Side chains at the interface between a minibinder and a HypC/HybG/HupF family chaperone

The target, a HypC/HybG/HupF family hydrogenase formation chaperone from Bacteroidia, has this sequence: MCLSLPGKILSIDDSSELRMAVVDFGGVQREICIEWLPEAGIDDYVLAHVGTALTVLDEKSALESIEALTELSKILEEEEKNNPLSI

The starting design, a 76-residue minibinder, has this sequence: SVKDRIRRAIERFARVLYKNRDNIVRNIFRMLKAAAEALGLDGLSDDDLLELAEEIAEDIMEEMVDELYRIARRRQ

Here is the predicted structure of the unmutated complex.
């Protein structure tokens, strides 16, 4: 089950047939294909699906998405804690 | 209220997705065009590939949002 959290490009490898990036998804690092995003660079945020980057997000959009998904995770954790009978 | 908070959080993420729809479509189009060239598919016009890219983009964005709702419902 893969969350659609935006990730920050940490490094790019142009040496093979496909441009690959190491992307940090909130502390989890994955290798993502960025071949289809020629404008993507280190420190850019990307939205990825099935190992491939779909788009670069501007910083504001990326942070809004991260905040929204973090809030969702927090709500679900609070609900679990405040409802011990459902654990 | 918790249901409303969940819905609002998911809607915030969905708004970012749909704000970026055109970029996602364009990048999927690039991917489809490269695949068509690699496979020698000469019968697909750019308009055909763009229409397909739009369908794929919409399907991916809907799947992303639907998955968040499924996670919220299935959290235990």
């Amino acid at each position: 089950m893969c969350l659609s959290l935006p990730g920050k490009i940490l490094s790019i490898d142009d040496s093979s047939e496909l441009r690959m990036a190491v992307v940090d998804f909130g502390g989890v690092q994955r290798e993502i294909c960025i071949e289809w995003l020629p404008e993507a660079g280190i420190d850019d945020y990307v939205l990825a699906h099935v190992g491939t980057a779909l788009t670069v997000l501007d910083e504001k959009s990326a942070l809004e998405s991260i905040e929204a998904l973090t809030e969702l995770s927090k709500i679900l954790e609070e609900e679990e804690k405040n409802n011990p009978l459902s654990i | 209220s918790v249901k409303d908070r969940i819905r609002r959080a998911i809607e915030r993420f969905a708004r970012v997705l749909y704000k970026n729809r055109d970029n996602i479509v364009r990048n999927i189009f690039r991917m489809l065009k490269a695949a068509a060239e690699a496979l020698g598919l000469d019968g697909l016009s750019d308009d055909d590939l763009l229409e397909l890219a739009e369908e794929i983009a919409e399907d991916i964005m809907e799947e992303m949002v639907d998955e968040l709702y499924r996670i919220a419902r299935r959290r235990q």

The site spans the target's helical stretch from Ser61 to Glu79, where Leu69, Leu72, Ile75 and Leu76 lie among glutamates, and continues over the strand residues Leu47, His49, Leu54 and Thr55 to a loop bearing Trp36. The binder's first helix runs along this surface, with its second helix alongside. All structures and effects here are computed, coming from a model's assessment of the interface, and none is measured. Each candidate carries several replacements in the binder and is compared with the parent, the best design so far.

Arg12Phe + Ala72Trp, made in the starting design, is a poorer predicted binder. The binder's Arg12 forms salt bridges with the target's Glu64 and Glu67, whereas phenylalanine only rests against the target's Glu64 and Ser65. Trp72, on the binder's second helix, finds no lasting contact. Leaving acidic neighbours without a positive partner is a plausible cost, though the tryptophan may contribute. The parent stays.

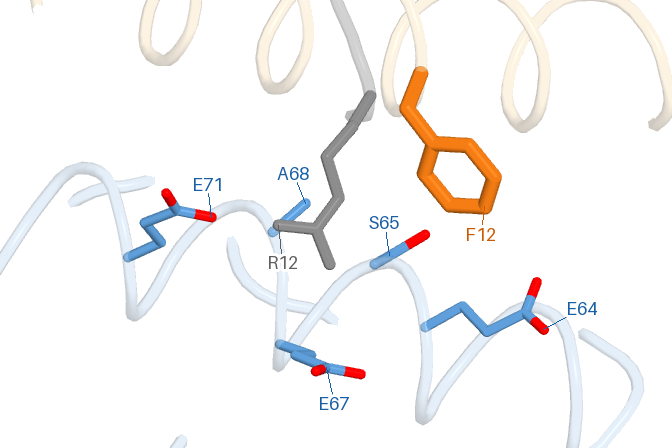
Arg12Phe beside the target's Glu64, Ser65 and Glu67, with the old side chain gray, the new one orange and target residues blue. The close-ups each come from a single predicted structure, whose polar contacts are dashed; the text counts only contacts that most of the models share.

Val2Met + Asn20His leaves predicted binding about the same. At the start of the binder's first helix, methionine lies against the target's Ile75, where valine meets Glu79. The binder's His20 keeps the asparagine's contact with the target's Leu57 and adds Thr55. Both positions seem to have some latitude, but neither replacement is kept.

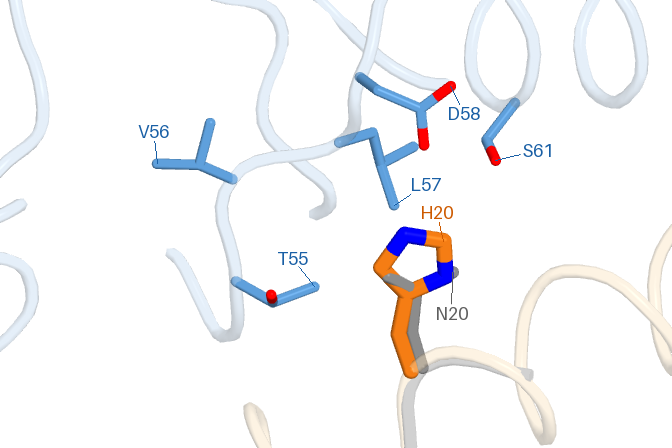
Asn20His near the target's Thr55 and Leu57.

Ala9Leu + Ile28Leu + Ala34Ser + Glu37Lys is predicted to improve binding. All lie on the binder's first helix. Ala9 reaches only the target's Leu72, while leucine spreads across Ala68, Glu71 and Leu72. The binder's Leu28 grazes the target's Leu54, its Ser34 meets the target's Trp36 as alanine does, and its Lys37 makes no steady contact. Fuller hydrophobic cover of the target's helix is the likeliest explanation, although no replacement is tested alone. The gain comes even though the binder's Arg12 loses its salt bridge to the target's Glu64. This candidate becomes the parent.

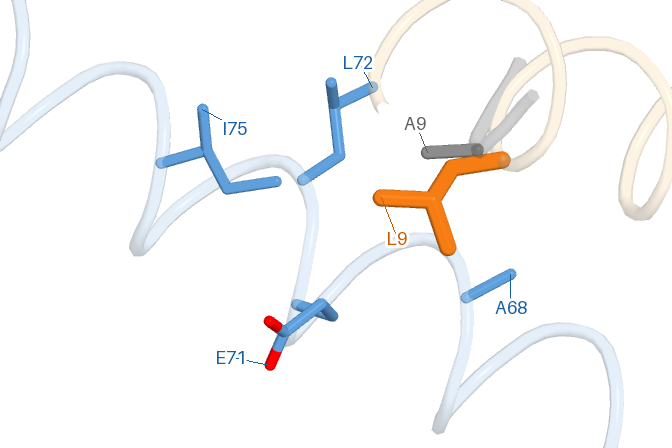
Ala9Leu against the target's Ala68, Glu71 and Leu72.

With Leu9Asn + Leu17Tyr, predicted binding is weaker. The binder's Asn9 touches the same target residues as leucine, and Tyr17 still meets the target's Leu47. A similar set of neighbours can conceal different chemistry: an amide pressed against nonpolar groups gives up water without receiving hydrogen bonds in return. Tyrosine's bulk may also matter, since the binder's Met64 and Leu68 lose touch with the target's Leu47 and Leu69, respectively. The parent is retained.

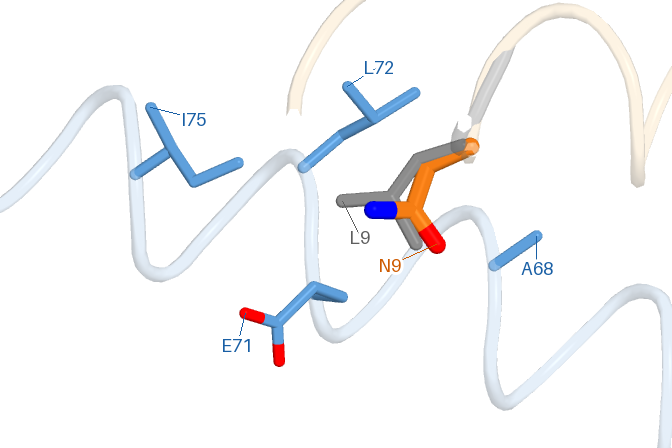
Leu9Asn beside the target's Ala68, Glu71 and Leu72.

Arg5Leu + Asn20Arg brings a large predicted loss. In this parent the binder's Arg5 lies on the target's Ile75 and pairs with Glu71, and leucine preserves only the nonpolar contact. The binder's Arg20 gains a salt bridge to the target's Asp58, but the binder's neighbouring Lys19 loses its hydrogen bond to the target's Ser61, and packing on the target's Leu47 and Leu54 thins. A new ion pair evidently need not repay what is disturbed around it. The candidate is dropped.

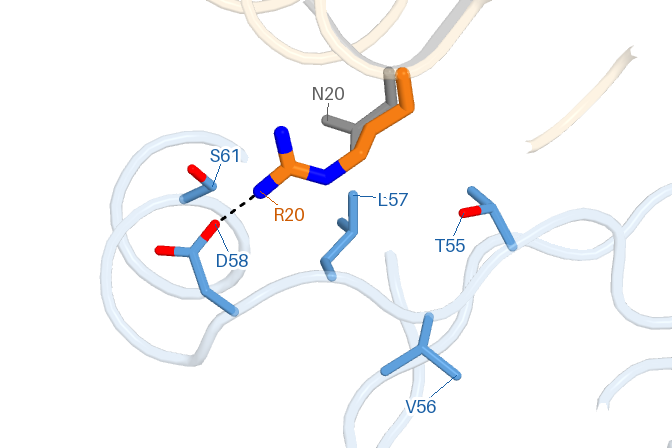
Asn20Arg near the target's Thr55, Leu57 and Asp58.

Arg26Tyr + Asn27Asp is a much poorer predicted binder. The binder's position 26 has no steady target contact with either side chain. Its Asn27, however, hydrogen-bonds to the backbone of the target's Leu54. Aspartate bonds to the target's Thr55 instead and brings a negative charge close to Glu39. The binder's Arg30 now pairs with that glutamate, leaving the target's Trp36 backbone and Pro38. Asparagine can donate a hydrogen bond from its side chain and charged aspartate cannot, which may underlie the rearrangement. The parent stands.

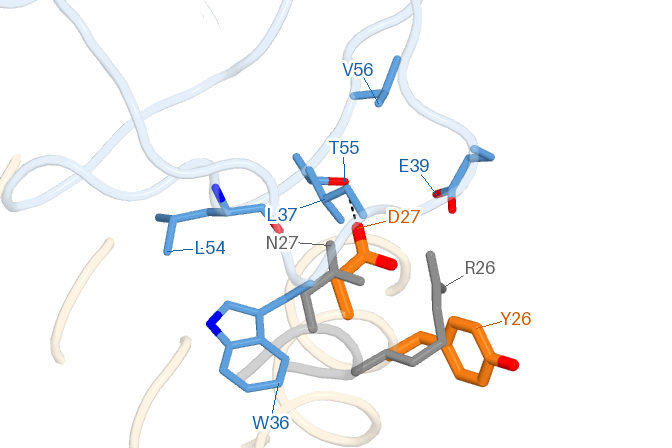
Asn27Asp and Arg26Tyr, with the target's Leu37, Glu39, Leu54 and Thr55.

Arg5Trp + Leu17Phe is predicted to impair binding severely. Tryptophan covers the target's Ile75 but, like leucine at this position, cannot form the salt bridge with Glu71. The binder's Phe17 has no steady contact, and its Ile6 comes away from the target's Leu72 and Ile75. The rings may be too bulky to let the first helix sit as before, though their separate effects are unknown. Neither is carried forward.

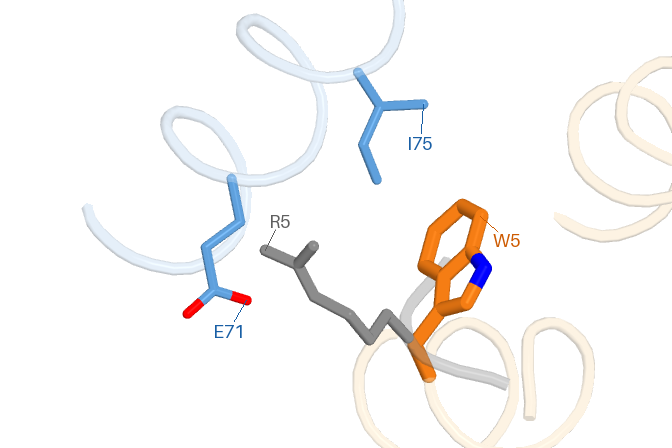
Arg5Trp beside the target's Glu71 and Ile75.

For Ile24Asn + Arg75Lys, predicted binding is far weaker, and the model cannot place the binder reliably, so there are no new contacts to read. In the parent, the binder's Ile24 sits on the target's Leu54 and Thr55, and its Arg75 lies against the target's Leu76 and Glu80. Making a hydrophobic contact polar is a bigger chemical step than exchanging basic residues, so suspicion falls on position 24, without proof. The parent is unchanged.

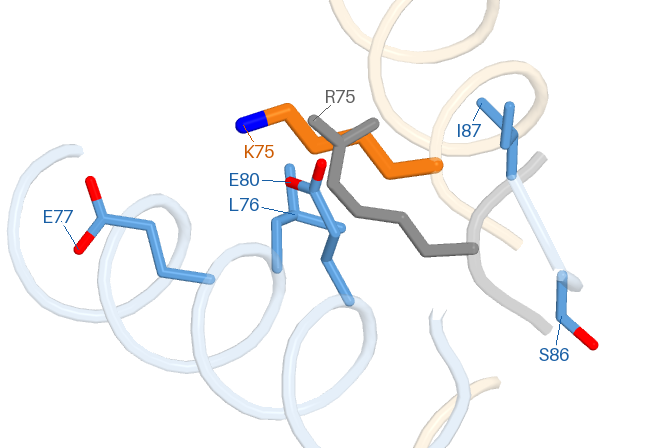
Arg75Lys, with the target's Leu76 and Glu80.

Val2Arg + Arg12Tyr gives a predicted loss. The binder's Arg2 makes a salt bridge with the target's Glu79 and touches Ile75. Tyr12 hydrogen-bonds to the target's Glu64 but gives up the arginine's salt bridge with Glu67 and its contact with Ala68. Together with the phenylalanine result, this suggests that an aromatic ring is a poor substitute for the binder's Arg12, even when it carries a hydroxyl. The parent is kept.

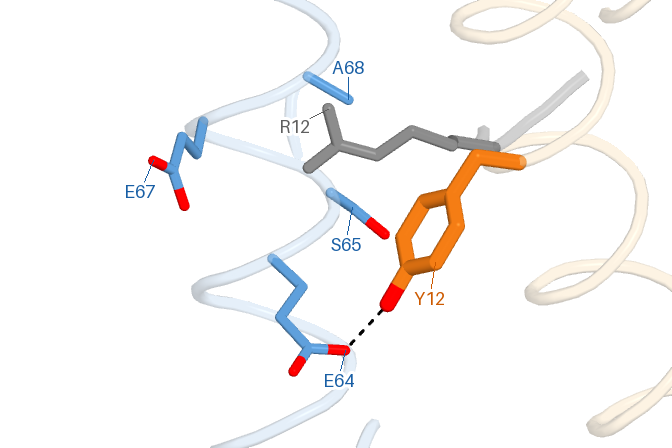
Arg12Tyr near the target's Glu64, Glu67 and Ala68.

Lys19Leu + Met64Arg is a poorer predicted binder. Leucine cannot make the hydrogen bond from the binder's Lys19 to the target's Ser61. On the binder's second helix, Met64 lies against the target's Leu47 and His49, whereas arginine bonds to the backbone of the target's Ser4 and Ala48. The binder's Leu17 also leaves the target's Leu47. The new polar bonds probably fail to make up for lost hydrophobic cover and the missing lysine. Both replacements are discarded.

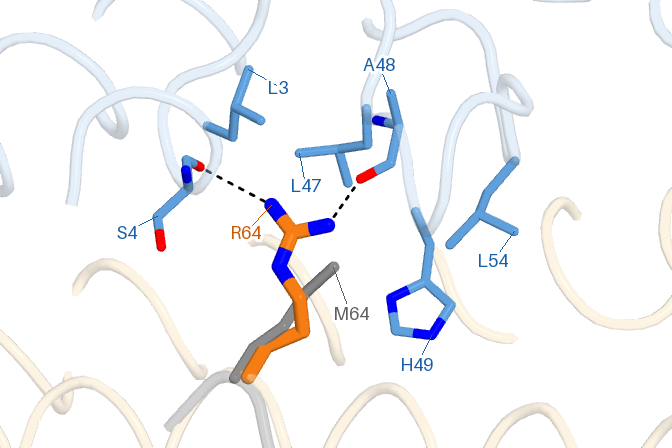
Met64Arg among the target's Ser4, Leu47, Ala48 and His49.

Ile6Gln + Phe13Leu + Arg30Leu + Arg75Glu produces a large predicted loss. The binder's Gln6 keeps the target's Leu72 but loses Ile75. Leu13 stays on the target's Ser65 and Leu69, exchanging Ser4 for Ala68. Leu30 only brushes the target's Trp36, without the arginine's backbone hydrogen bond, and the binder's Glu75 makes no steady contact with a target region that is itself acidic. The changes span the interface, so the loss cannot be assigned to any one. The parent remains.

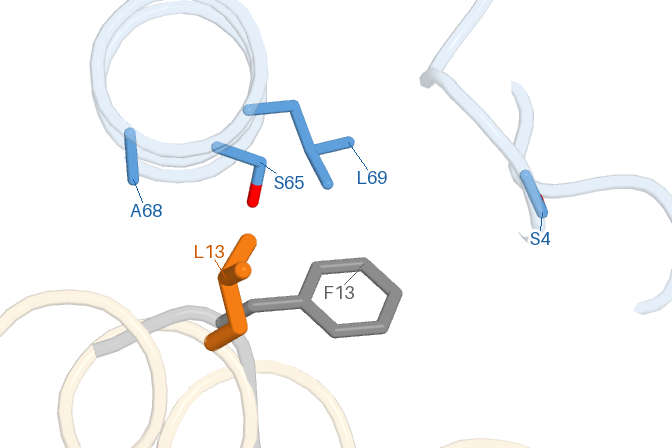
Phe13Leu with the target's Ser4, Ser65, Ala68 and Leu69.

Val25Ala + Arg75Ala is a better predicted binder. The binder's position 25, on its first helix, has no steady target contact before or after. At the end of its second helix, Ala75 keeps the arginine's contact with the target's Leu76 and gives up Glu80, while the binder's Ile6 now reaches Leu76 too. A small side chain may let the helices settle around that leucine, although the contacts do not establish this and Ala25 could act through the binder's own fold. This candidate is the new parent.

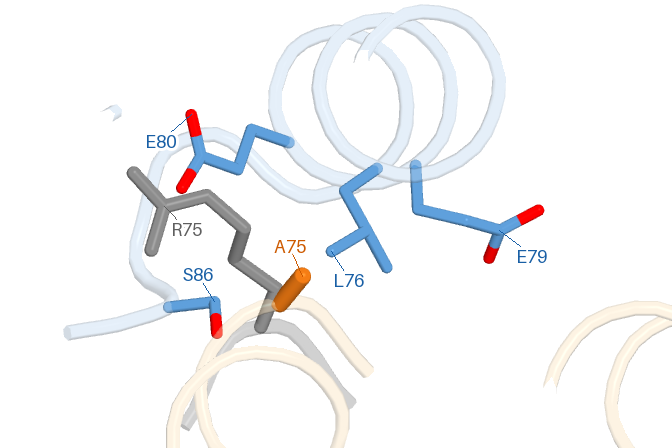
Arg75Ala near the target's Leu76 and Glu80.

Asp42Asn + Glu58Gln has essentially no effect on predicted binding. These positions, in the binder's connecting loop and second helix, have no steady target contact in either form. Removing negative charge away from the interface appears to offer little, even against an acidic target. The parent carries on.

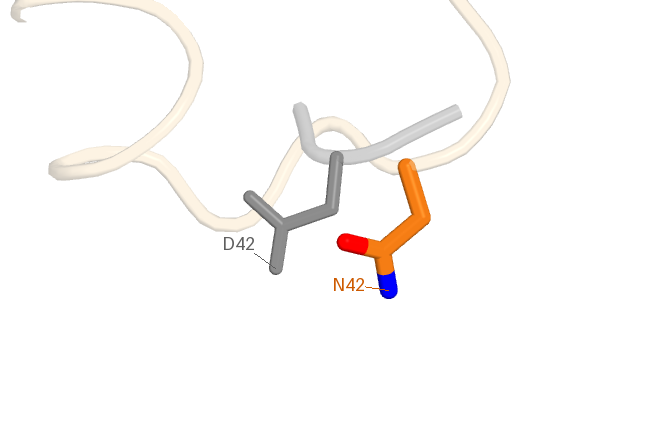
Asp42Asn, with no target residue close enough to be drawn.

Arg12Lys + Asn27Asp + Arg30Gln + Ile60Leu is predicted to impair binding greatly. The binder's Lys12 retains a positive charge yet misses the salt bridge to the target's Glu67, so arginine's reach and shape may matter too. Asp27 again trades the target's Leu54 backbone for Thr55, and Gln30 loses the target's Trp36 and Pro38. The binder's Leu60 has only glancing contact with the target's His49 and Leu54, where isoleucine packs. Chemically modest replacements can together undo specific geometry, and none of these is kept.

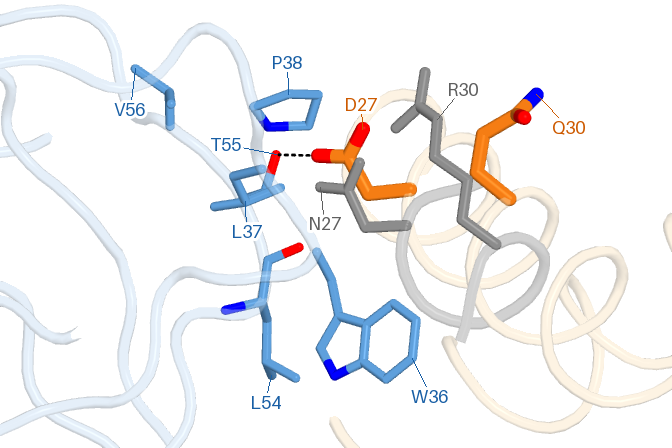
Asn27Asp and Arg30Gln, with the target's Trp36, Pro38, Leu54 and Thr55.

With Ala35Glu + Leu44Val, predicted binding is about level with the parent's. The binder's Glu35 just reaches the target's Trp36, which alanine does not steadily touch, and its loop position 44 stays out of contact. Such peripheral changes seem to matter little, and the parent stays.

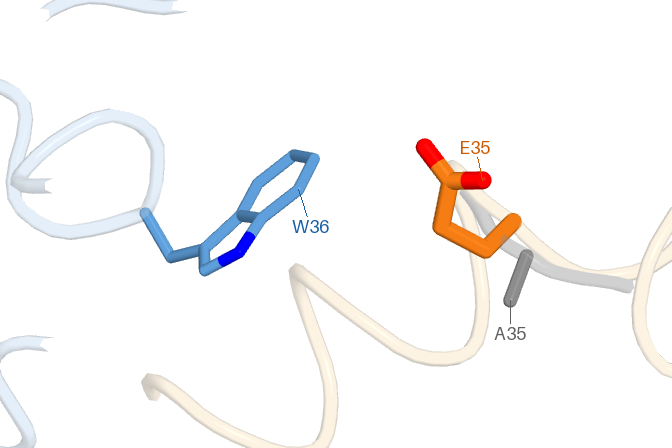
Ala35Glu near the target's Trp36.

Leu52Arg + Arg74Glu makes no appreciable difference to predicted binding. Both lie on the binder's second helix, and position 52 has no steady target contact either way. The backbone hydrogen bond between the binder's Arg74 and the target's Ser86 disappears, suggesting that this link near the chain ends contributes little. The replacements are not adopted.

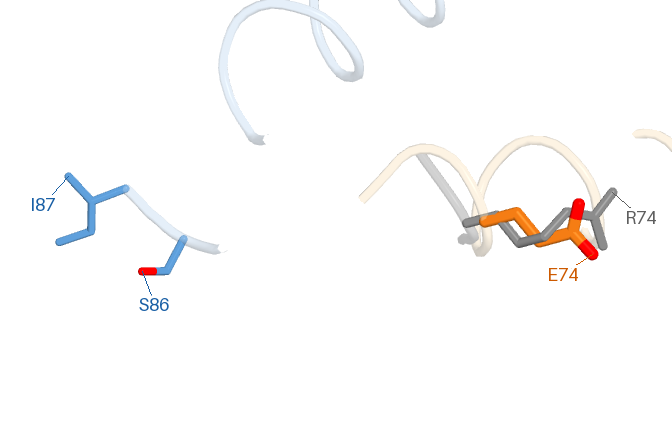
Arg74Glu beside the target's Ser86 and Ile87.

Phe13Lys + Asn27Phe + Met64Arg + Leu68Phe is a far poorer predicted binder, with no dependable placement on the target. In the parent, the binder's Phe13, Met64 and Leu68 together cover the target's Leu47 and Leu69, and its Asn27 bonds to the target's Leu54 backbone. Putting charges into that hydrophobic cluster, enlarging its leucine and removing the amide could each be damaging, but no new contacts are available to distinguish them. The parent is retained.

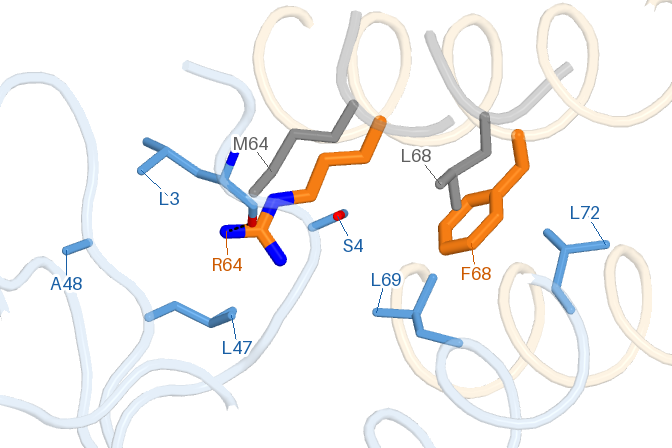
Met64Arg and Leu68Phe, with the target's Leu47, Leu69 and Leu72.

The best design overall carries Ala9Leu + Val25Ala + Ile28Leu + Ala34Ser + Glu37Lys + Arg75Ala. It is a better predicted binder than the starting design, and its interface is modelled with confidence.

Its sequence is: SVKDRIRRLIERFARVLYKNRDNIARNLFRMLKSAAKALGLDGLSDDDLLELAEEIAEDIMEEMVDELYRIARRAQ

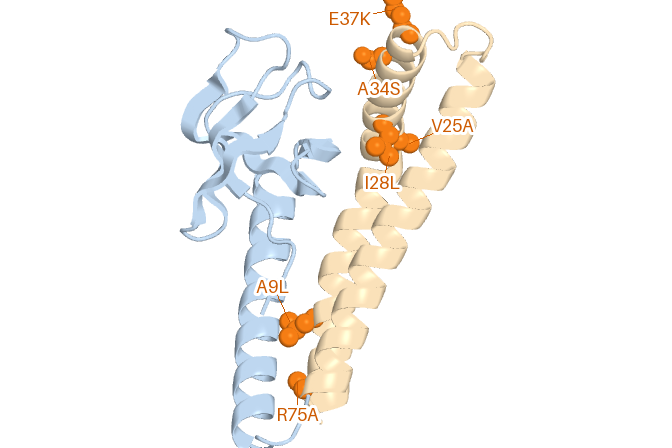
The final complex, with the target pale blue, the binder pale orange and side chains that differ from the start as orange spheres.

Since replacements always come in groups, the preferences at single positions are inferences. The predictions favor a hydrophobic core, with the binder's Ile6 and Leu9 on the target's Leu72 and its neighbours, the binder's Phe13, Met64 and Leu68 over the target's Leu47 and Leu69, and the binder's Ile24 and Ile60 on the target's Leu54. Around that core they favor arginine at binder positions 5 and 12, facing the target's Glu71 and Glu67, and Lys19 facing the target's Ser61 and Asp58. They also favor the binder's Asn27 and Arg30 for bonding to the backbone of the target's Leu54 and Trp36, and a small residue such as alanine at binder position 75, beside the target's Leu76.

The predictions disfavor polar or charged side chains in the core, aromatic rings at binder positions 5, 12 and 17, and aspartate at 27. They offer little reward for a new salt bridge that comes at the expense of existing packing or hydrogen bonds.